A methionine, set among leucines and prolines on a largely helical surface with acidic edges, marks the site considered here. The target is a DNA alkylation repair protein from Bacillales, or possibly one domain of it, and the binder is a 68-residue minibinder. All structures and binding outcomes below come from computation, not measurement.

Target sequence: MNVWISDLQARFAACSNRNEAEAMKTYMRGQFEFAGIKSPLRKSVVGEWLSSRGPVPAGLLEQTVLGLWELPEREFQYAAMDVLAKQAKRLDERHLEMLESLVVTKPWWDTVDIIAASLIGPILLRDPLLAPMRAELWITSDDMWLQRTALLFQLKYKRNTDEDLLFDHIRRTAESREFFIRKAIGWALREYSKTDPGAVIRFVESEPLSPLSKREALKWLDRRRSGIVPETNGQPSTH

Starting binder: MIRKMSLKELLEKLKEVAKLLIERAARSGTSPDEVRKRIEFVFERVMRKYKRLRKAEREKDKDGDDGD

Predicted complex (target, then binder):
């Protein structure tokens, strides 16, 4: 265990909160232990940790992230993602295997969606020929969270979206009965509709999407037509 | 900045993806025809994207030449 990890363990222990930990565990359906450190405090503690100790060196980045992922409390996985986010512009193809392993390790939407849209997405935007190659491995896997990664890694691409790739991935998963896949389809289409509404309308009208996916895909456009300000929470598990 | 990838590097990466798909299929018992279809899908999608990126590069070069 390196000094970055042991230092953070001490810092999180000093501000842990049992009542918050129980509430956070219940919110995540009992799947994970928590130290009880909500996001604003966690980000402050992570900021002080990295300021005091210095940034995680490139040669220790993977070891530190994987070591944090092994720790029981969920806030350590959030801190690992905070570390990666601070270095996102330096992440490249060499980090994809690690990021893919994080997607399938202790998976839930709270980690997977950040990894997909905020960590993997920028790498593939800068190295776009990798996208169809890596995503084919994800979309054809038996792992629902890798399939969701294939649907969501372009979530923030806007006009840079590879529409043919996105629509192919949606067609390949349209028959899935998994709630998190149906929601991801809807979310990806809803977000892209803010860039190319005509393409999304035509796609939804021509493809056999689940009622859930179709309703979610059109939600932002329907609210704009009715004059209601769209509520784009982006939290698939909020229902 | 978009990373440029040579055709040679691209083909080497496609070979590695095909190898991984074959290894997965061998473990899971996926039929040879299904594995072939998966590899063909990857090749077609990657090559289509490669051609689109090259076309965009050629048009960027032409716009620069035309403007000057």
């Amino acid at each position: 265990m390196n000094v970055w990890i042991s230092d953070l363990q001490a810092r999180f222990a000093a501000c842990s909160n049992r009542n918050e930990a129980e509430a956070m565990k219940t919110y995540m359906r009992g799947q994970f232990e928590f130290a009880g450190i909500k996001s604003p405090l966690r980000k402050s503690v992570v900021g002080e940790w990295l300021s005091s100790r210095g940034p995680v060196p490139a040669g220790l980045l993977e070891q530190t992230v994987l070591g944090l992922w092994e720790l029981p409390e969920r806030e350590f996985q959030y801190a690992a993602m905070d570390v990666l986010a601070k270095q996102a512009k330096r992440l490249d193809e060499r980090h994809l295997e690690m990021l893919e392993s994080l997607v399938v390790t202790k998976p839930w939407w709270d980690t997977v969606d950040i990894i997909a849209a905020s960590l993997i997405g920028p790498i593939l935007l800068r190295d776009p020929l990798l996208a169809p190659m890596r995503a084919e491995l994800w979309i054809t896997s038996d792992d629902m969270w890798l399939q969701r990664t294939a649907l969501l890694f372009q979530l923030k691409y806007k006009r840079n979206t590879d529409e043919d790739l996105l629509f192919d991935h949606i067609r390949r998963t349209a028959e899935s009965r998994e709630f998190f896949i149906r929601k991801a389809i809807g979310w990806a289409l809803r977000e892209y509709s803010k860039t190319d509404p005509g393409a999304v309308i035509r796609f939804v009208e021509s493809e056999p999407l689940s009622p859930l996916s179709k309703r979610e895909a059109l939600k932002w456009l329907d609210r704009r037509r009715s004059g209601i300000v769209p509520e784009t929470n982006g939290q698939p598990s909020t229902h | 900045m978009i990373r440029k990838m040579s055709l040679k590097e691209l083909l080497e990466k496609l070979k590695e993806v095909a190898k991984l798909l074959i290894e997965r299929a061998a473990r899971s018992g996926t039929s040879p025809d299904e594995v072939r279809k998966r590899i063909e899908f990857v090749f077609e999608r990657v090559m289509r994207k490669y051609k689109r990126l090259r076309k965009a590069e050629r048009e960027k070069d032409k716009d620069g030449d035309d403007g000057d």

The binder meets the target with an N-terminal loop and two helices, which lie across target Leu129, Leu130, Pro132, Met133 and Leu137. Each trial makes one mutation in the baseline, the best design so far, which is initially the starting binder.

## Trial 1: L21P

Binder Leu21, in the first helix, packs against target Leu137. The L21P variant is predicted to have greatly reduced affinity. No reliable binding arrangement emerges for it. Proline lacks the amide hydrogen needed for helical hydrogen bonding, so it probably distorts the helix facing the target.

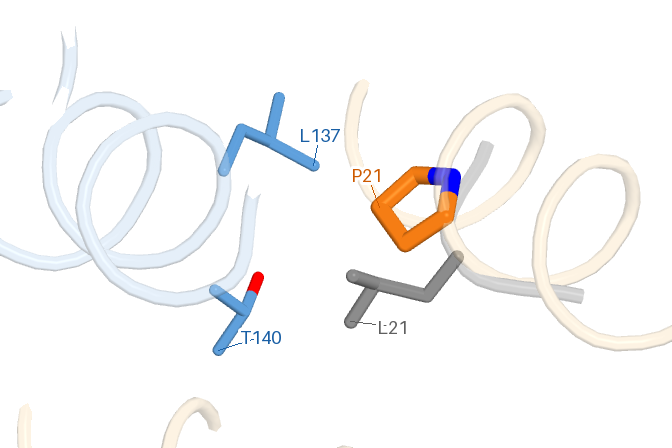
L21P, laid onto the earlier design's pose near target Leu137 and Thr140, with the old side chain gray, the new one orange and target residues blue. Here and below, any dashes link polar atoms that lie close in one sampled model; a bond that most other predictions lack is treated as absent in the text.

## Trial 2: Y50A

Binder Tyr50, in the second helix, rests on target Leu129. Essentially no effect on affinity is expected from Y50A, and the baseline stands. Alanine still reaches Leu129, suggesting that the ring and hydroxyl add little.

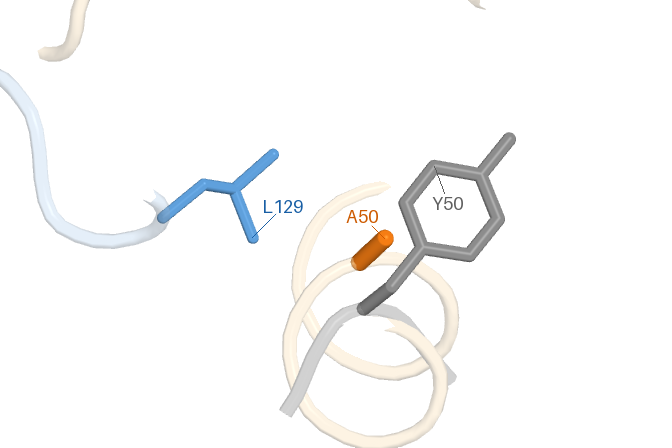
Y50A beside target Leu129.

## Trial 3: V46E

Binder Val46, in the second helix, sits against target Pro132 and Met133. Relative to the baseline, V46E is predicted to bind far worse, and the model cannot place it with confidence. A carboxylate here would likely have to shed water against a nonpolar surface with no compensating partner.

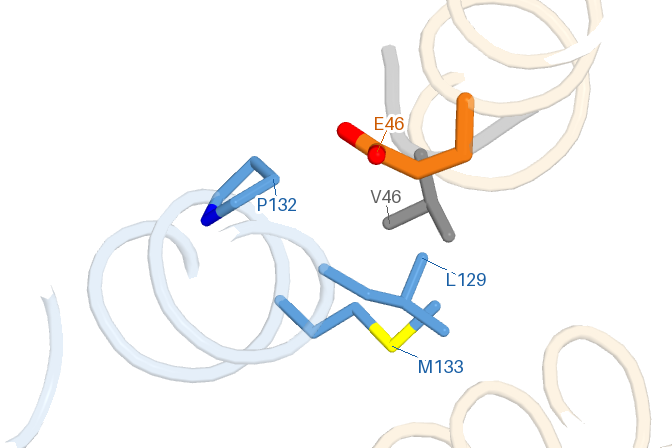
V46E with target Leu129, Pro132 and Met133.

## Trial 4: K13S

Binder Lys13, in the first helix, forms a salt bridge with target Glu93 and lies along Leu130 and Met133. Swapping in serine is expected to leave a weaker binder. Ser13 touches only Met133, and binder Lys49 loses contact with target Pro132, although binder Arg38 gains a salt bridge to Glu136. Serine appears too short to replace either lysine's packing or its charge pairing.

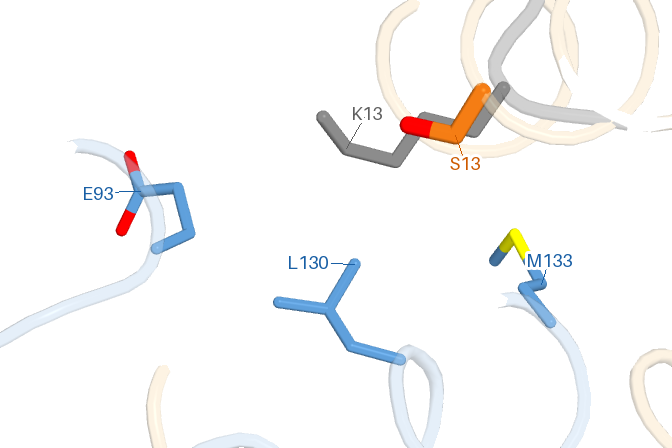
K13S with target Glu93, Leu130 and Met133.

## Trial 5: L10F

Binder Leu10, in the first helix, contacts target Leu129. The modeled complex suggests that L10F loosens binding considerably. Phe10 meets Met133 instead of Leu129, and small gains elsewhere, including a hydrogen bond from binder Arg45 to the backbone of target Asp164, do not compensate. The rigid ring may fit poorly in the space that leucine occupies.

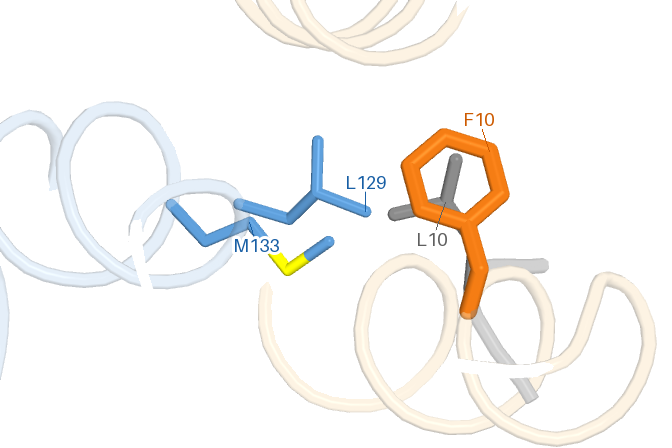
L10F with target Leu129 and Met133.

## Trial 6: L21W

Tryptophan replaces binder Leu21, the neighbor of target Leu137. The computed effect of L21W on binding is detrimental. Trp21 covers both Glu136 and Leu137, and new polar contacts appear elsewhere, but binder Val42 comes away from target Met133. The bulky indole may disturb neighboring packing more than its added surface is worth.

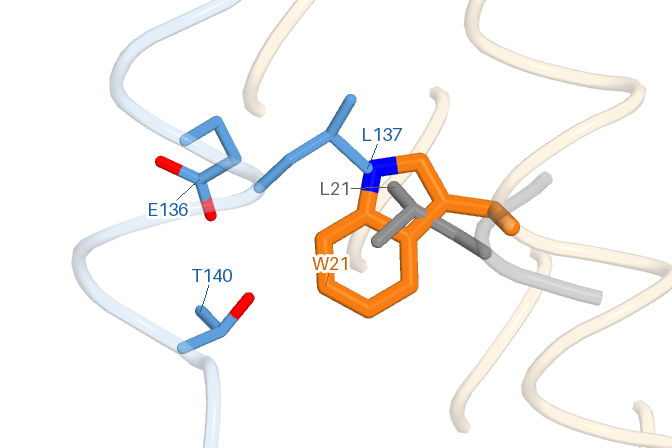
L21W with target Glu136, Leu137 and Thr140.

## Trial 7: R24K

Binder Arg24, in the first helix, hydrogen-bonds to target Thr140 and the backbone of Leu137, and leans on Ser141. The R24K variant is predicted to have enhanced affinity and becomes the baseline. Lys24 exchanges those contacts for a salt bridge with Asp142, in a target loop. The charge pair may help, or a less bulky side chain may simply suit this edge of the site.

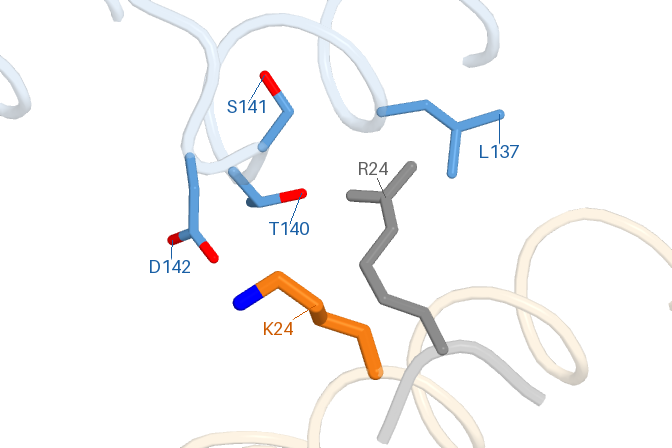
R24K with target Leu137, Thr140, Ser141 and Asp142.

## Trial 8: M5L

Binder Met5, in the N-terminal loop, spans target Leu129 and Leu130. The expected effect of M5L on affinity is strongly detrimental. Leu5 keeps Leu129 but loses Leu130, and a salt bridge gained between binder Arg45 and target Asp168 does not offset the change. Methionine's flexible, unbranched chain may fit where leucine cannot, though the contacts hardly explain so large a drop.

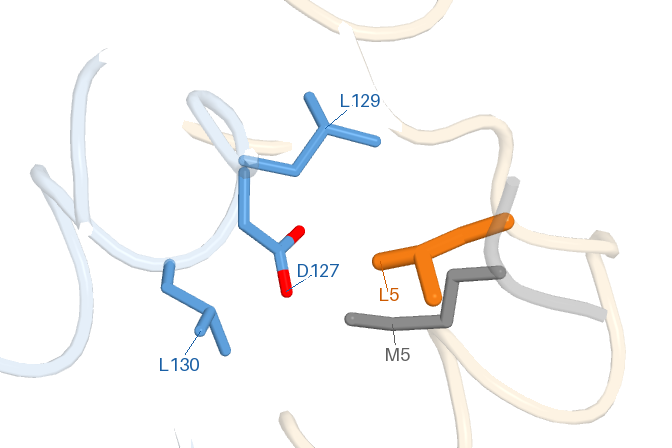
M5L with target Asp127, Leu129 and Leu130.

## Trial 9: L21F

In the current baseline, binder Leu21 touches both Glu136 and Leu137 of the target. By comparison, L21F is predicted to bind worse. Phe21 retains both partners, while binder Lys24 trades its Asp142 salt bridge for a hydrogen bond to the Thr140 backbone. As with tryptophan, an aromatic ring seems a poor shape for this position.

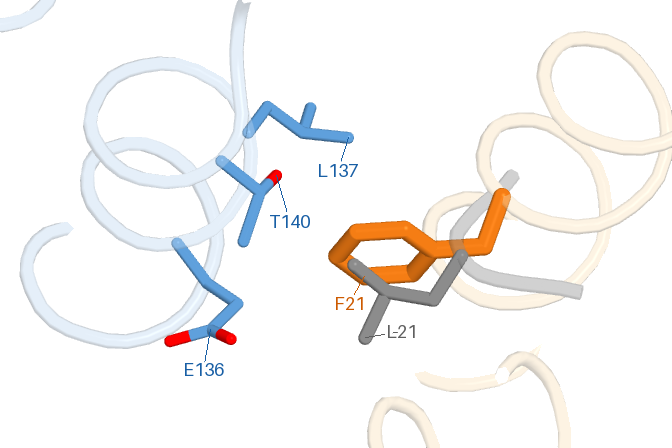
L21F with target Glu136, Leu137 and Thr140.

## Trial 10: V46A

Alanine replaces binder Val46, which lies on target Pro132 and Met133. The swap is expected to leave an about equally good binder and is not adopted. Ala46 only grazes Leu129 and Pro132, while binder Leu10 picks up contact with Met133. Set beside V46E, this suggests that the position tolerates lost bulk far better than a longer, charged side chain.

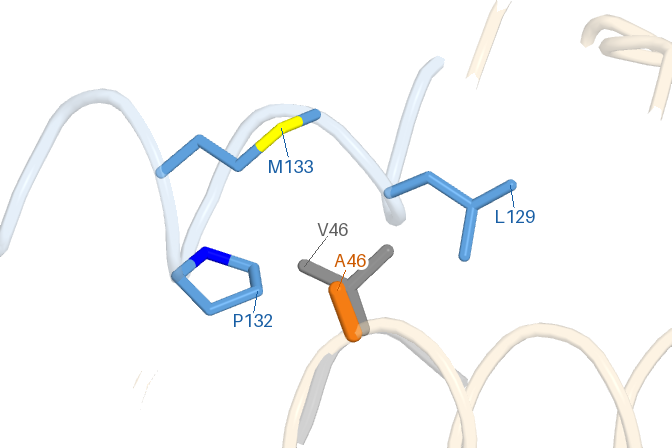
V46A with target Leu129, Pro132 and Met133.

## Trial 11: K13V

Valine replaces binder Lys13, which pairs with target Glu93 and packs along Leu130 and Met133. The modeled complex suggests that K13V loosens binding substantially. Val13 preserves both nonpolar contacts but has no salt bridge, so packing alone appears insufficient. Valine's modest helix propensity might explain why it fares worse than serine.

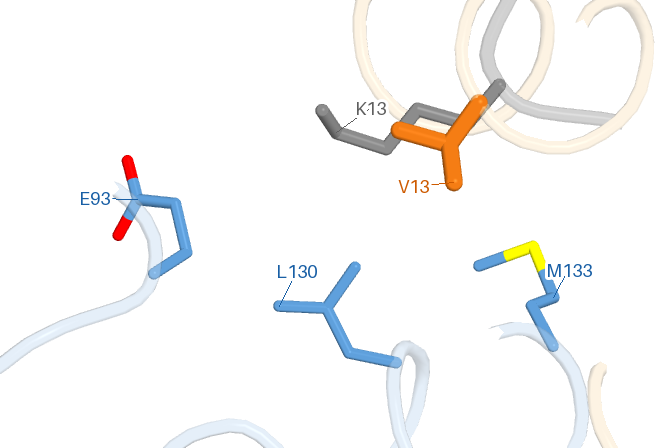
K13V with target Glu93, Leu130 and Met133.

## Trial 12: L21I

Binder Leu21, against target Glu136 and Leu137, is changed to its isomer. The computed effect of L21I is roughly neutral, so leucine stays. Ile21 touches only Glu136, while binder Val42 and Lys49 gain packing on target Pro132 and Asp162, respectively. A medium-sized aliphatic side chain seems to matter more here than the Leu137 contact itself.

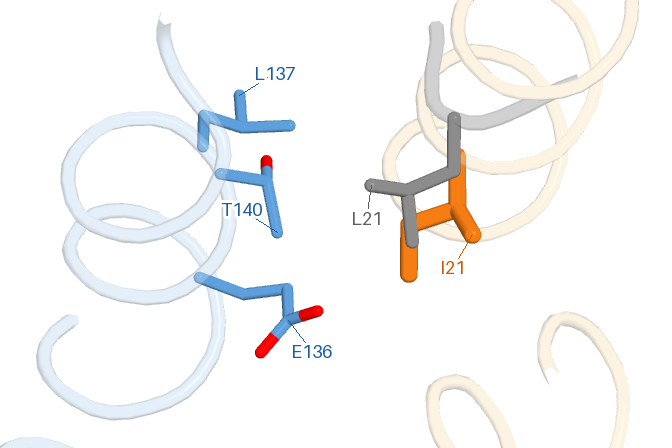
L21I with target Glu136, Leu137 and Thr140.

## Trial 13: Y50F

This mutation removes the hydroxyl from binder Tyr50, which contacts target Leu129. The Y50F variant is predicted to be about neutral for affinity and is not carried forward. Phe50 stays on Leu129; elsewhere, binder Arg38 gains a salt bridge to target Asp168 and Val46 leaves Met133. The hydroxyl appears dispensable, consistent with the alanine result.

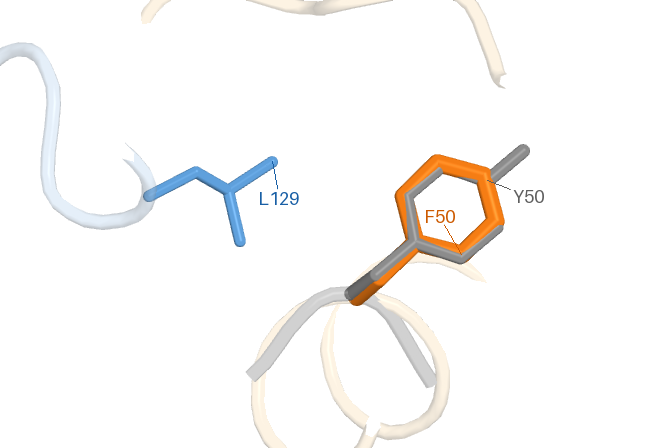
Y50F beside target Leu129.

## Trial 14: K13Y

Tyrosine takes the place of binder Lys13, the partner of target Glu93, Leu130 and Met133. The expected effect on affinity is detrimental. Tyr13 keeps the nonpolar contacts and adds a hydrogen bond to target Arg134. Like serine and valine, however, it cannot form the Glu93 salt bridge, whose loss is the likeliest shared cause.

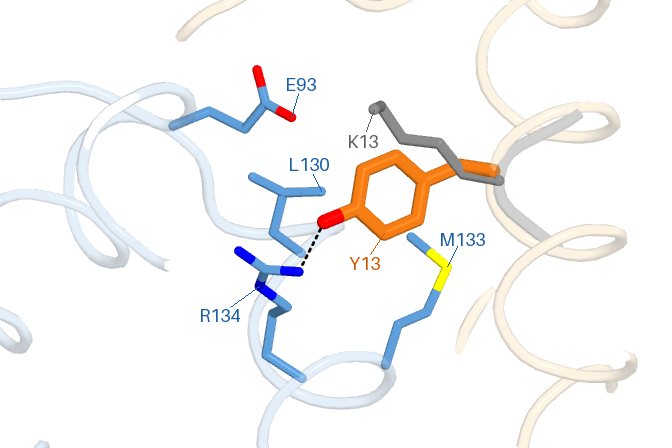
K13Y with target Glu93, Leu130, Met133 and Arg134.

## Trial 15: Y50R

A positive charge is introduced at binder Tyr50, next to target Leu129. Relative to the baseline, Y50R is predicted to bind about the same, and tyrosine is retained. Arg50 also rests on Leu129, presumably through its aliphatic stem. Several contacts rearrange, including loss of the salt bridge from binder Lys24 to target Asp142, with little apparent net cost.

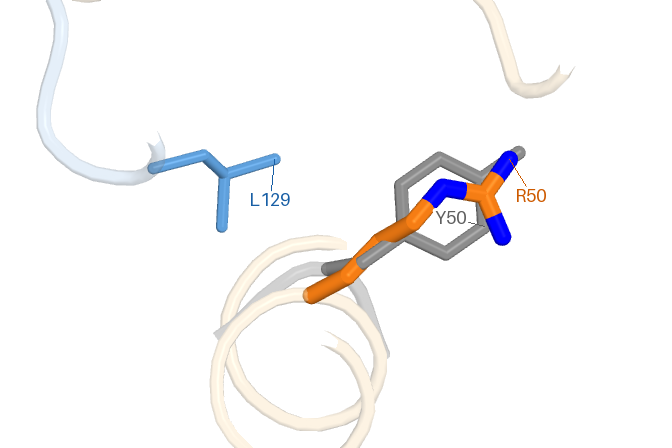
Y50R beside target Leu129.

## Trial 16: R38Q

Binder Arg38, in the second helix, touches target Thr140 and lies near the like-charged Arg172. Swapping in glutamine is expected to leave binding much as it is, and the baseline holds. Gln38 keeps Thr140 and removes the charge opposition, while binder Lys24 loses its Asp142 bridge and Val42 loses Met133. Either the repulsion is minor or these changes cancel.

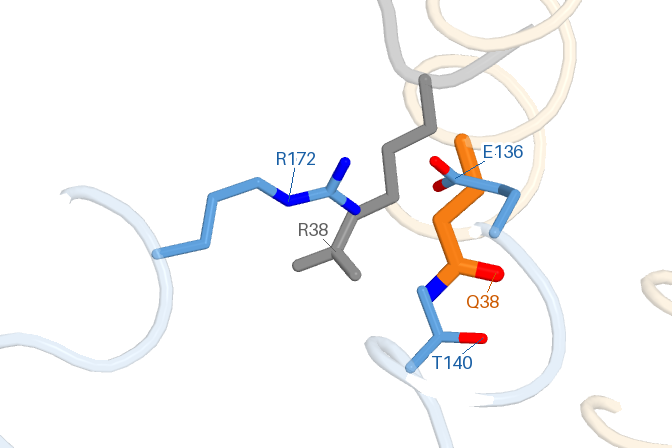
R38Q with target Glu136, Thr140 and Arg172.

## Trial 17: V42H

Binder Val42, in the second helix, packs against target Met133 and Glu136. The modeled complex suggests that V42H loosens binding markedly. His42 keeps Met133 and hydrogen-bonds to Glu136, but the binder shifts on the target. Binder Arg3 loses its Glu93 salt bridge, its backbone hydrogen bond to Arg126 and its packing on Asp127. The larger, polar ring probably forces this displacement.

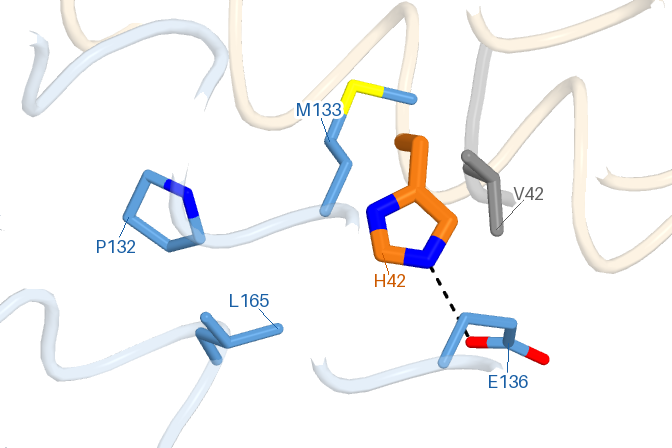
V42H with target Pro132, Met133, Glu136 and Leu165.

## Trial 18: K24Q

Binder Lys24 forms a salt bridge with target Asp142 in the baseline. The computed effect of K24Q on binding is favorable, and it becomes the new baseline. Gln24 hydrogen-bonds to Thr140 and the Leu137 backbone. Binder Lys13, Val17 and Phe41 gain packing on target Glu93, Leu137 and Glu136, respectively, and Arg38 no longer sits close to Arg172. Because arginine makes the same hydrogen bonds, they cannot alone explain the gain; a shorter, neutral side chain may let the helices settle more closely.

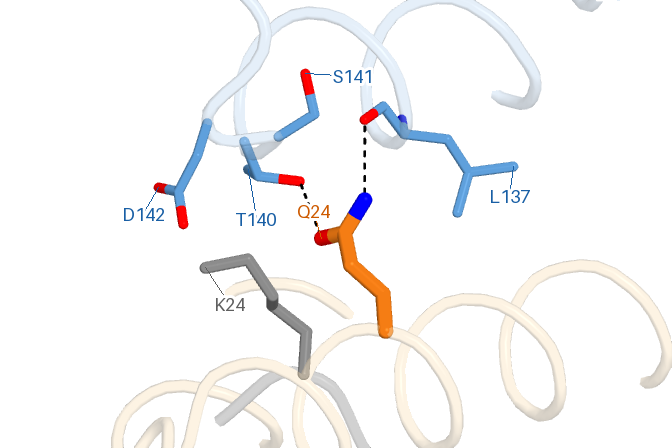
K24Q with target Leu137, Thr140, Ser141 and Asp142.

## The resulting design and the target's preferences

The best design carries R24Q, reached by way of lysine, as its only difference from the start. It is predicted to bind better than the starting binder, with a confidently modeled interface.

Final binder: MIRKMSLKELLEKLKEVAKLLIEQAARSGTSPDEVRKRIEFVFERVMRKYKRLRKAEREKDKDGDDGD

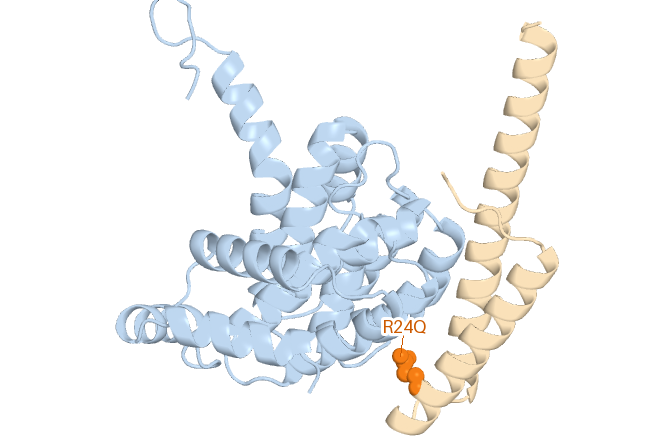
The final complex, with the target pale blue, the binder pale orange and the side chain that differs from the start as orange spheres.

The predictions favor close-fitting nonpolar side chains over target Leu129, Leu130, Pro132, Met133 and Leu137. On the binder, that means methionine at position 5, leucine at 10, leucine or isoleucine at 21, valine at 42, and valine or alanine at 46. Binder Leu14, Val17 and Leu20 also cover this patch but are untested.

Around the patch, the predictions favor lysine at binder position 13, which both packs and pairs with target Glu93. At 24 they favor glutamine, a compact, neutral hydrogen-bonding partner for target Thr140 and the Leu137 backbone. Binder Arg3 pairs with target Glu93 and Asp127, and Lys49 and Arg52 with Asp162, though none is varied directly. Position 50 accepts small, aromatic or basic side chains, and 38 accepts glutamine.

The modeled results argue against proline within the first helix, aromatic rings at 10 or 21, histidine at 42, glutamate at 46, leucine at 5 and loss of the charge at 13. Added contacts alone do not predict tighter binding; side chains that fit the existing space appear to matter more.